# An antibody Fv against an acyl carrier protein

The target is an acyl carrier protein from Paracoccaceae, a type of small protein that ferries growing fatty acyl chains between enzymes. The site spans the first helix (P2 to K14), the helix end and loop from E49 to E54, and the stretch from L76 to P82.

Target sequence: MPEVEHTLRNLTAKILSVESDRISREASFAEGLGIDSLDSVELQMAYEEAFEIEITDSDAGRLVTFGQAVDHVRSLLAAQGPSSPEGEERTAA

Starting Fv: VH: EVQLQESGPGLVKPSQSLSLTCTVTGYSITAGYIWNWLRQLPGNKLEWMGYINYRGKIYYNPSLKRRISITRDTSKNQFFLQLNSVTTEDTATYYCARADRARTLAMDYWGQGTSVTVSS VL: DIQMTQTTSSLSASLGDRVTISCRASQDIIEFVNWYQQKPDGTVKLLIYYTSYLQSGVPSRFSGSGSGTDYSLTISNLDQDDIATYFCQQSFSKPFTFGGGTKLEIK

Modelled complex:
């Protein structure tokens, strides 16, 4: 899912009005990108809408860097579907 | 392999309801993805009608919101479209399609389409 | 609603050609553009998602590009199997919307 990081970088760049090359995986949202609490809410909503995921407020508070946000979104995409926990998918053959 | 197949009446009279079924094979509609209804109106006008996701959450195109209903039967692995109070302007080819959250909701599998004519 | 415009409704080209199909959005859609192929029998296939990512099983002679409001699909080495109508679609904001389509014919 390399497109996830690219998508998140583009969203972040647009919402914060910064060049995408400033948004490395190590870039911190607060210190490096200078976001405030309104920016944080806007980013979270944009990420959730783009991938139809739910980011809890508890988890959002732990996401200090862009790279952490990317990894969390990838984790949510795997955990919230697509997944095949049902036996009917596994009985094909 | 995942397959989607639309079915339903090809002819509906004005003021009645249009009801279609999408039958999904090869993947459980509750296991993931987003399950869409679309239509192609005359003149190549593709219109997104709405979707139901794997958890049962529903979104409708606001242009149809008062007339459209999307539901599902998870035991049959099917999801349904109902469009009420149809007119001749609802004559179209109707499609169901699966969308992938990881691909920014791109629709990676489509049914073959079913033609519906609204006529007296 | 975001309007997607494909100003070229029909395009005629020769086998082996390179063709480019354009799509314009009424506002910045941050590369949330998908491209679909509709064959004459009505079947629809995803070609490109998020502007430039090639869908699995799609030949590499298909490519996509763009940013902001202007996007394009390029088909290189045009083949008989490419006779179809091509649609762009934005997935940035609901309701999702499509361009009017570009019909590709082989002369």

Heavy and light chain residues carry the prefixes H: and L:, while target residues have none. Numbering runs sequentially along each chain and follows no antibody scheme.

All structures and binding outcomes here come from computer prediction, not from laboratory measurement. Each mutant is built on the current lead, at first the starting Fv, and its mutations are kept only if it is predicted to bind better.

## CDR-H3 and the light chain face

What does H:T104->K/L:F32->Y do?

Prediction: Computed binding goes down sharply. In the current lead, H:T104 rests against F51, and L:F32 lies on T7, L11 and A50. The mutant has no reliable pose, so its contacts are unknown. A charge or an added hydroxyl may be hard to accommodate on this largely nonpolar patch.

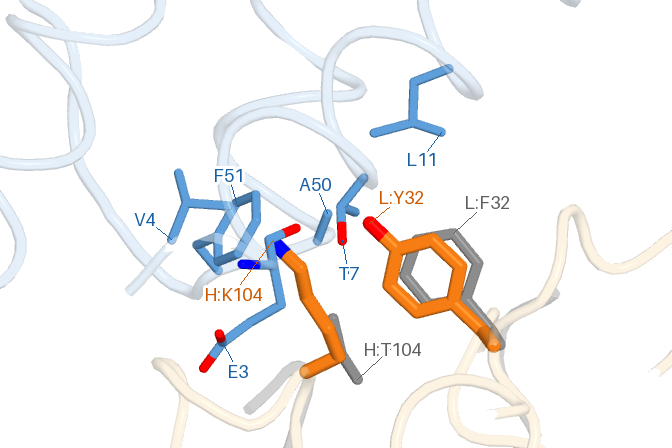
H:T104->K/L:F32->Y laid onto the earlier pose near T7, L11, A50 and F51, with old side chains gray, new ones orange and target residues blue. The close-ups each come from a single predicted structure, whose polar contacts are dashed; the text goes by what most predictions agree on, which may be fewer bonds.

How does L:Y49->K/L:Y53->M fare?

Prediction: Predicted affinity falls steeply. The framework residue L:Y49 hydrogen-bonds to E3 and leans against it, while L:Y53 covers E3 and H6. Lysine could in principle pair with E3, yet the mutant cannot be placed with confidence. Flexible chains may be poor substitutes for flat rings here.

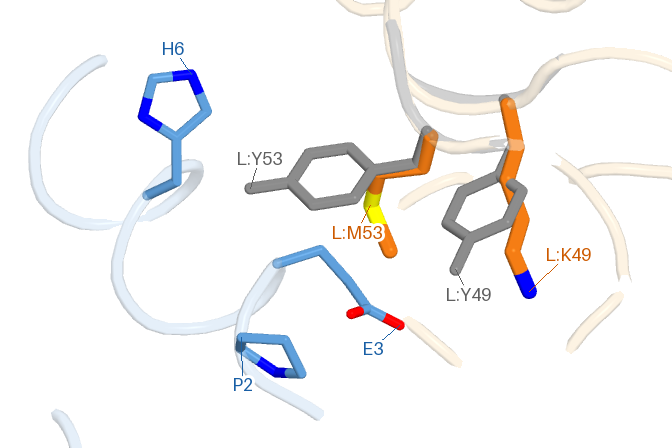
L:Y49->K/L:Y53->M laid onto the earlier pose beside P2, E3 and H6.

## CDR-H2 between the acidic loop and Q80

What follows from H:Y54->F/H:T104->G?

Prediction: Computed binding goes down. H:F54 lacks the hydroxyl that bonded to the Q80 backbone, though its ring still meets Q80 and also reaches G81. Glycine gives up the contact H:T104 made with F51, and the binder shifts. Either loss could matter.

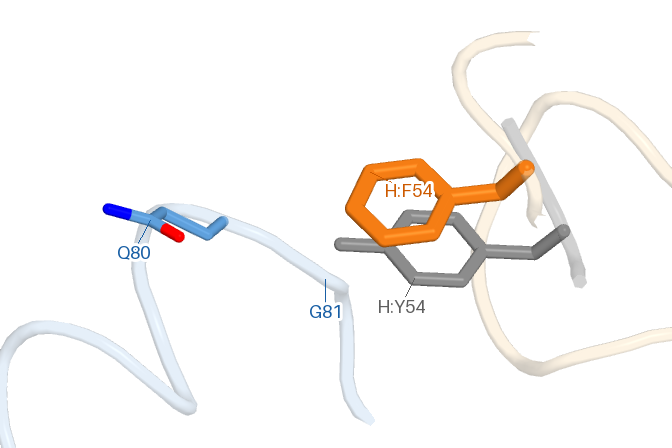
H:Y54->F beside Q80 and G81.

And H:Y54->F/H:Y59->K?

Prediction: Predicted affinity rises, making this mutant the current lead. H:Y59 only grazed E52, whereas H:K59 forms salt bridges with E49 and E52, a natural match for an acidic surface. H:F54 stays against Q80, and L:F92 gains contact with K14. Since H:Y54->F appears in both this mutant and the previous one, the partner mutations probably account for the difference.

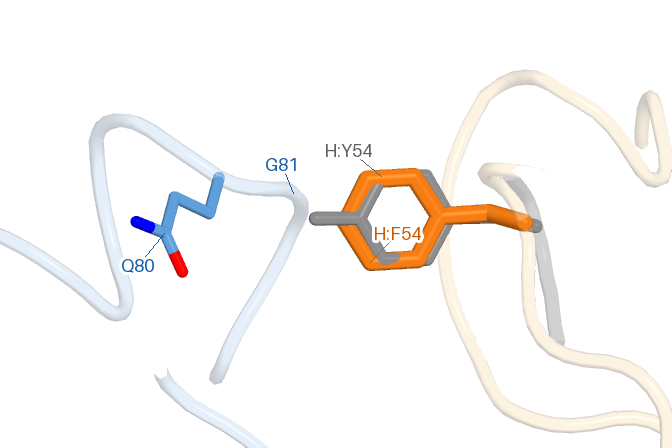
H:Y54->F with Q80 and G81.

What comes of H:R55->K/H:R103->K?

Prediction: Computed binding goes up, and both lysines are carried forward. H:R55 lay against Q80, while H:K55 merely brushes E54 and Q80. Position H:103 trades a faint contact with E3 for one with S84. The binder shifts, bringing L:S52 into a backbone hydrogen bond with T91 and L:S63 against that same tail residue. The lysines' own contacts do not explain the gain.

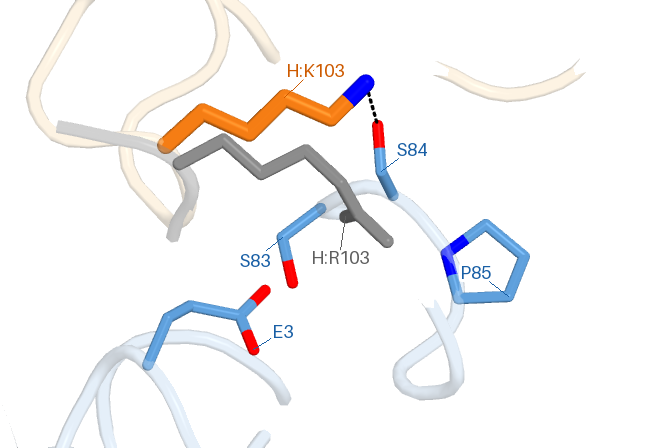
H:R103->K with E3, S83, S84 and P85.

What about H:I34->V/H:K55->E?

Prediction: Predicted affinity holds about steady, so the lead stands. The shorter valine hardly reaches E52, where isoleucine sat snugly, and H:E55 makes no lasting contact. H:R101 loses its bond to the L77 backbone, and H:L105 leaves F51. Even a charge reversal at H:55 is tolerated in this pair, suggesting a peripheral role.

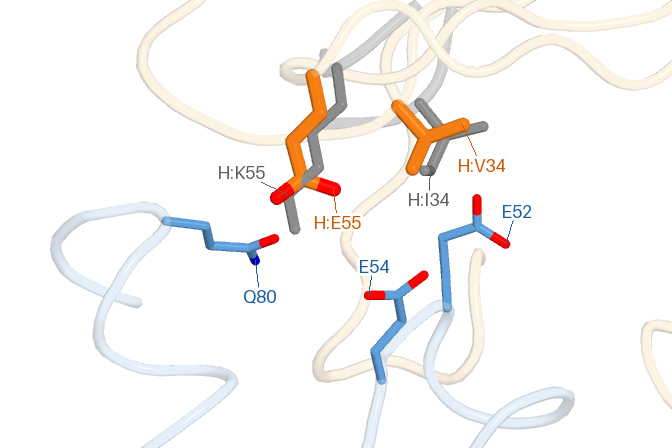
H:I34->V/H:K55->E near E52, E54 and Q80.

How does the model respond to H:N53->R/H:F54->M?

Prediction: Computed binding goes down a long way. Arginine replaces the hydrogen bond from H:N53 to E52 with salt bridges to E52 and E54, and L:K94 also pairs with E52. However, methionine loses the ring's contact with Q80, the binder moves, and H:R101 lets go of the L77 and Q80 backbones. New salt bridges apparently cannot make up for the disturbed fit.

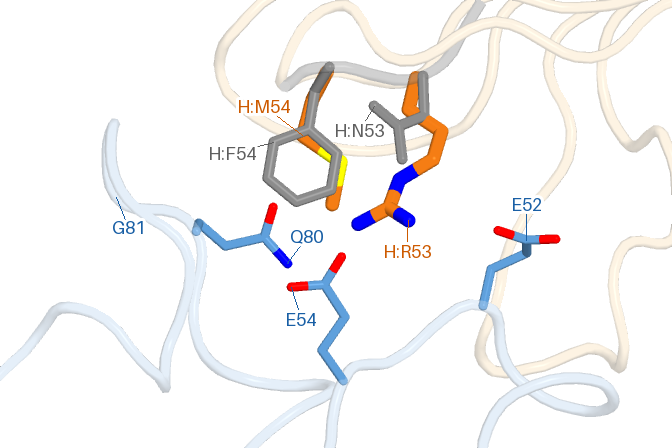
H:N53->R/H:F54->M with E52, E54, Q80 and G81.

## Around F51 and E52

What is the effect of H:R101->P/H:K103->R?

Prediction: Predicted affinity falls sharply, and no dependable pose emerges. H:R101 lies across F51, E52, L77 and Q80, hydrogen-bonding to the backbones of the last three and to the Q80 side chain. Proline can offer neither that reach nor those bonds. It is the likelier cause, since H:K103 only skimmed S84 and arginine was already there in the starting Fv.

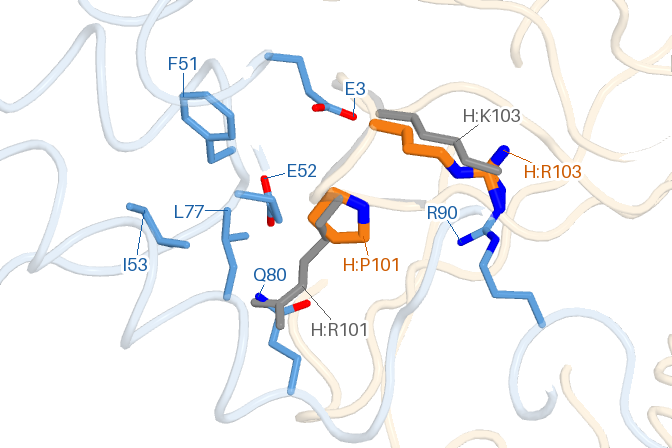
H:R101->P/H:K103->R with E3, F51, E52, L77 and Q80.

Where does L:Q55->N/L:K94->R lead?

Prediction: Computed binding is essentially unchanged, and neither mutation is kept. Neither residue at L:55 engages the target. L:R94 retains the lysine's salt bridge with E49 and adds one with E52, plus a hydrogen bond to the E49 backbone. H:K59 also gains a pairing with E49. These extra contacts bring no clear benefit, perhaps because exposed ion pairs compete with water.

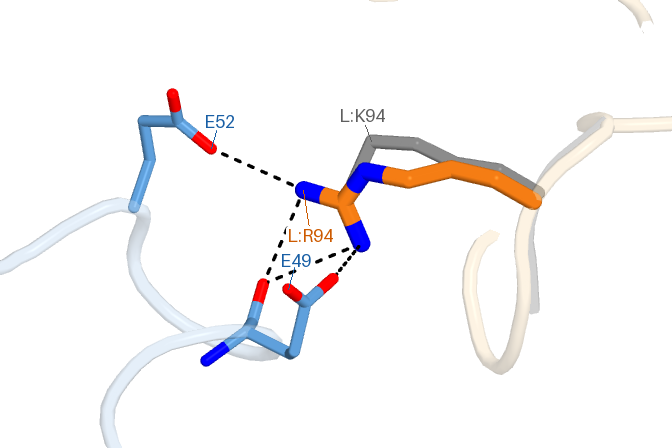
L:K94->R beside E49 and E52.

What happens with H:Y33->K/H:R101->W?

Prediction: There is a large fall in predicted affinity, with no trustworthy pose. H:Y33 had only light contact with P82, S83 and S84, while H:R101 held an extensive hydrogen-bond network. Tryptophan supplies bulk but probably cannot reproduce that network, although the lysine may share the blame.

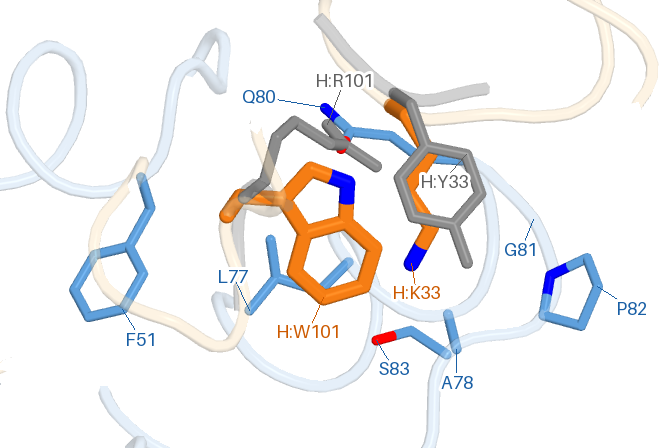
H:Y33->K/H:R101->W near F51, L77, Q80 and P82.

How about H:Y27->F/H:I34->M?

Prediction: Computed binding goes down. H:F27 loses the tyrosine's contact with P82. Methionine still lies against E52, but the surroundings rearrange: H:N53 loses its hydrogen bond to E52, H:L105 moves from F51 to E52, and L:F92 leaves K14. A new salt bridge from L:K94 to E52 does not appear to compensate.

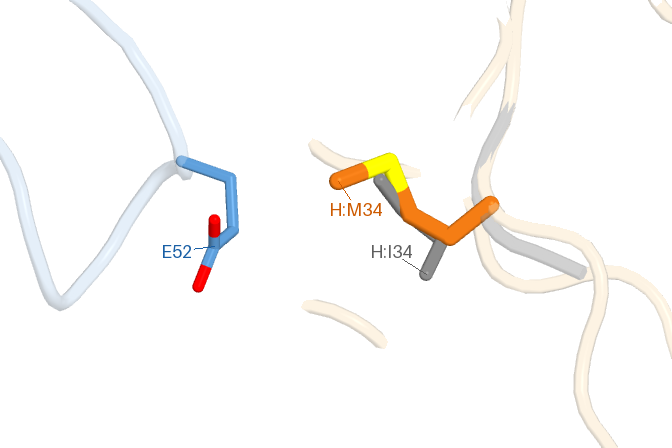
H:I34->M against E52.

## The light chain along the first helix

What does L:I30->Q/L:Q55->R bring?

Prediction: Predicted affinity falls heavily. L:I30 fits against N10, L11 and K14, whereas glutamine retains only K14. L:R55 gains a salt bridge with E86 in the target's tail, but the contacts of H:N53 with E52, H:L105 with F51 and L:F92 with K14 disappear. A branched, nonpolar side chain plausibly suits the surface by L11 better than an amide.

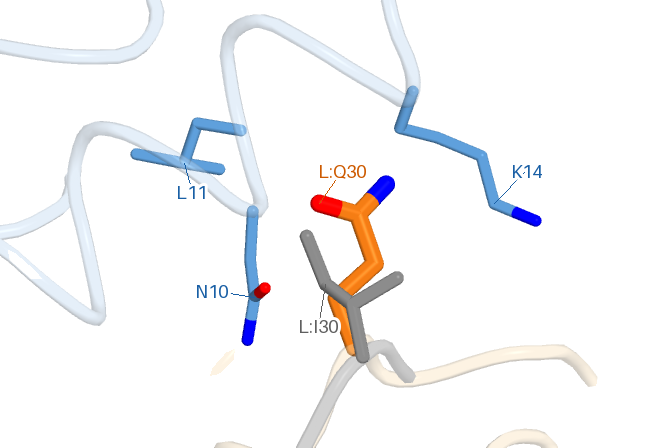
L:I30->Q with N10, L11 and K14.

What results from H:K57->R/L:Y50->N?

Prediction: Computed binding stays roughly level, leaving the lead in place. L:Y50 covered H6 and T7 and hydrogen-bonded to N10, while asparagine just grazes E3 and T7. H:R57 turns a marginal contact with E52 into a salt bridge. In the shifted pose, H:K59 pairs with E49 and the L:I30 backbone bonds to N10, but H:R101 loses its bonds to the L77 and Q80 backbones. Gains and losses may cancel.

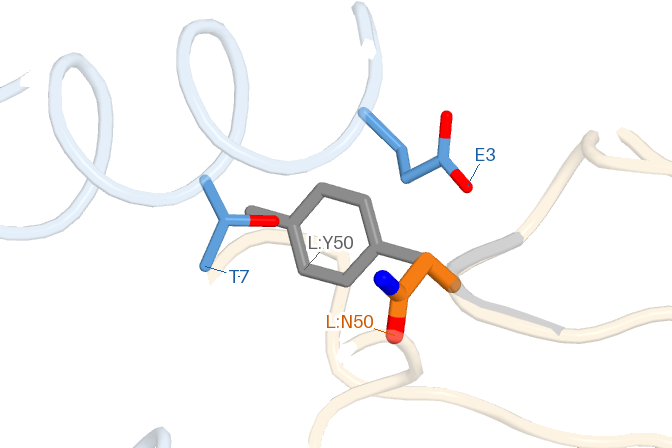
L:Y50->N near E3 and T7, with the old binder laid onto the new pose.

And H:Y33->F/L:Y50->W?

Prediction: Computed binding goes down steeply. H:F33 settles against P82, and tryptophan still covers H6 and T7 but drops the hydrogen bond to N10. The binder shifts, pulling H:T104 off T7 and F51 and breaking the bond from H:R101 to the L77 backbone. The asparagine mutant also lacked the L:50 bond to N10, so the larger ring or the change at H:33 is a likelier explanation.

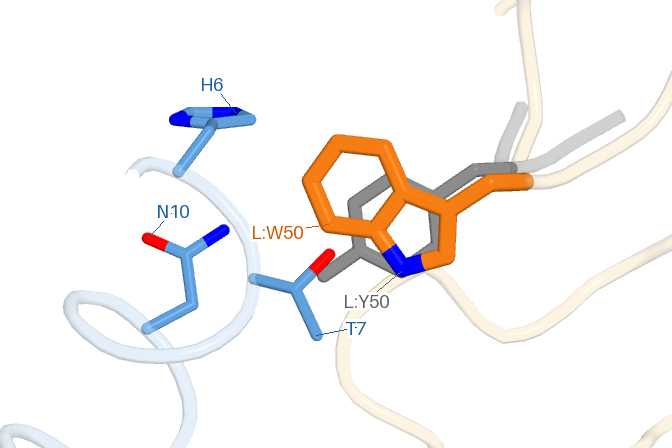
L:Y50->W with H6, T7 and N10.

## CDR-H3 and its neighboring loops

What does the model make of H:R101->N/L:S52->T?

Prediction: Predicted affinity falls. Asparagine still touches F51 and L77 and hydrogen-bonds to Q80 and the F51 backbone, but it lacks arginine's bonds to the E52, L77 and Q80 backbones. L:T52 loses the link to T91, and L:E31 its bond to N10. A short polar side chain seems to do only part of arginine's job.

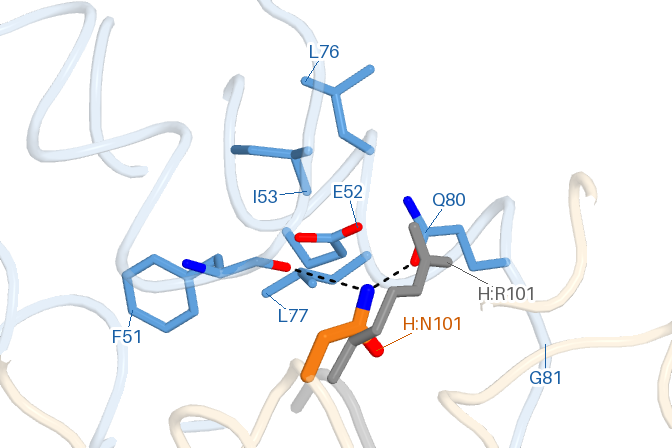
H:R101->N among F51, E52, L77 and Q80.

How does H:Y27->W/H:I34->S turn out?

Prediction: Computed binding goes down. Tryptophan does not keep the contact with P82, and serine no longer reaches E52. Nearby, H:R101 loses its bond to the L77 backbone, H:T104 leaves T7, and H:L105 swaps F51 for E52. Both mutants that replace H:Y27 lose ground, but both also alter H:I34, so the effects cannot be separated.

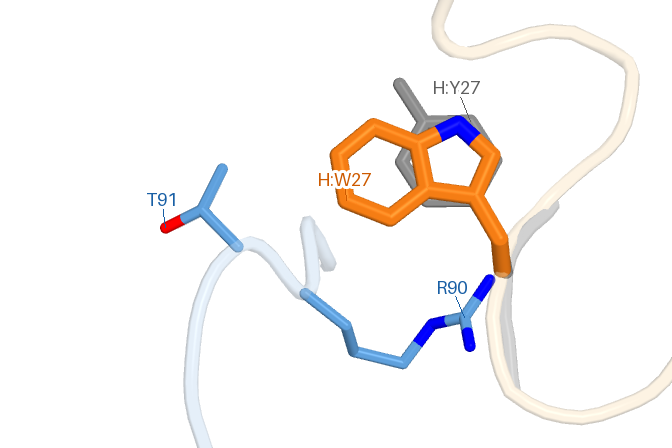
H:Y27->W with R90 and T91, the old binder laid onto the new pose.

What follows from H:T104->P/L:F92->Y?

Prediction: Predicted affinity rises, and this mutant becomes the current lead. Proline gives up threonine's contact with T7 but stays against F51, while L:Y92 lies along K14 as phenylalanine did. H:K59 gains a salt bridge with E49, and H:L105 leaves F51. The contacts alone do not explain the gain. Proline may stiffen CDR-H3 while presenting a compact surface to F51, though the tyrosine could also contribute.

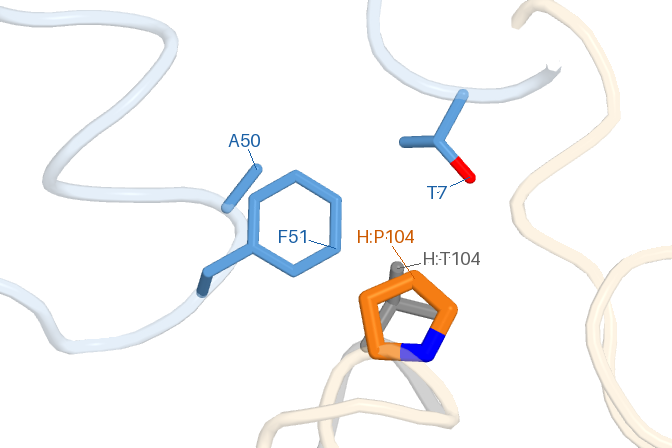
H:T104->P with T7, A50 and F51.

## What this target wants from a binder

The best design overall carries H:Y54->F/H:R55->K/H:Y59->K/H:R103->K/H:T104->P/L:F92->Y. Its predicted affinity is far above that of the starting Fv, and its interface is modelled with confidence.

Final Fv: VH: EVQLQESGPGLVKPSQSLSLTCTVTGYSITAGYIWNWLRQLPGNKLEWMGYINFKGKIKYNPSLKRRISITRDTSKNQFFLQLNSVTTEDTATYYCARADRAKPLAMDYWGQGTSVTVSS VL: DIQMTQTTSSLSASLGDRVTISCRASQDIIEFVNWYQQKPDGTVKLLIYYTSYLQSGVPSRFSGSGSGTDYSLTISNLDQDDIATYFCQQSYSKPFTFGGGTKLEIK

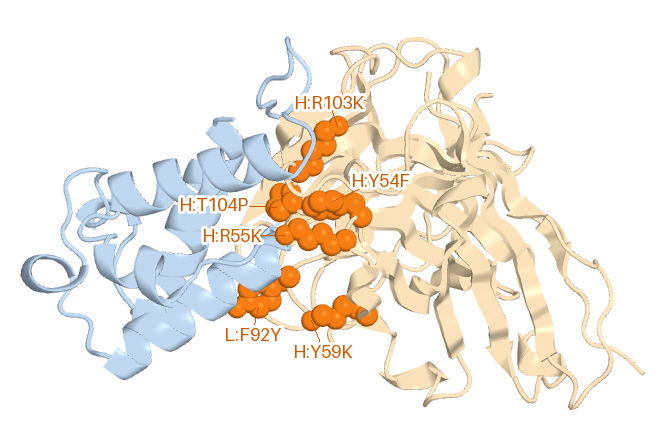
The final complex, with the target pale blue, the binder pale orange and side chains that differ from the start as orange spheres.

Because every mutant pairs two mutations, preferences at single positions are inferences. The predictions most consistently favor arginine at H:101, long enough to lie across F51 and L77 while donating hydrogen bonds to E52 and Q80. Beside it, they favor a compact, uncharged side chain at H:104 against F51, such as proline or threonine, and an aromatic ring at H:54 against Q80.

At the acidic loop, the favored arrangement has H:Y51 and H:N53 hydrogen-bonding to E52, a branched nonpolar residue at H:34, and positive charges at H:59 and L:94 facing E49. Along the first helix, it has L:I30 and L:F32 by L11, tyrosines at L:49 and L:53 by E3, L:E31 and L:Y50 bonding to N10, and L:D28 with a ring at L:92 by K14.

The predictions argue against replacing H:R101, putting lysine or glycine at H:104, placing tryptophan at L:50, or making the contacts around L11 more polar. They also suggest leaving H:Y27 and H:Y33 alone. Above all, they disfavor trading a close fit for extra salt bridges, which this acidic target forms readily even in mutants predicted to bind worse.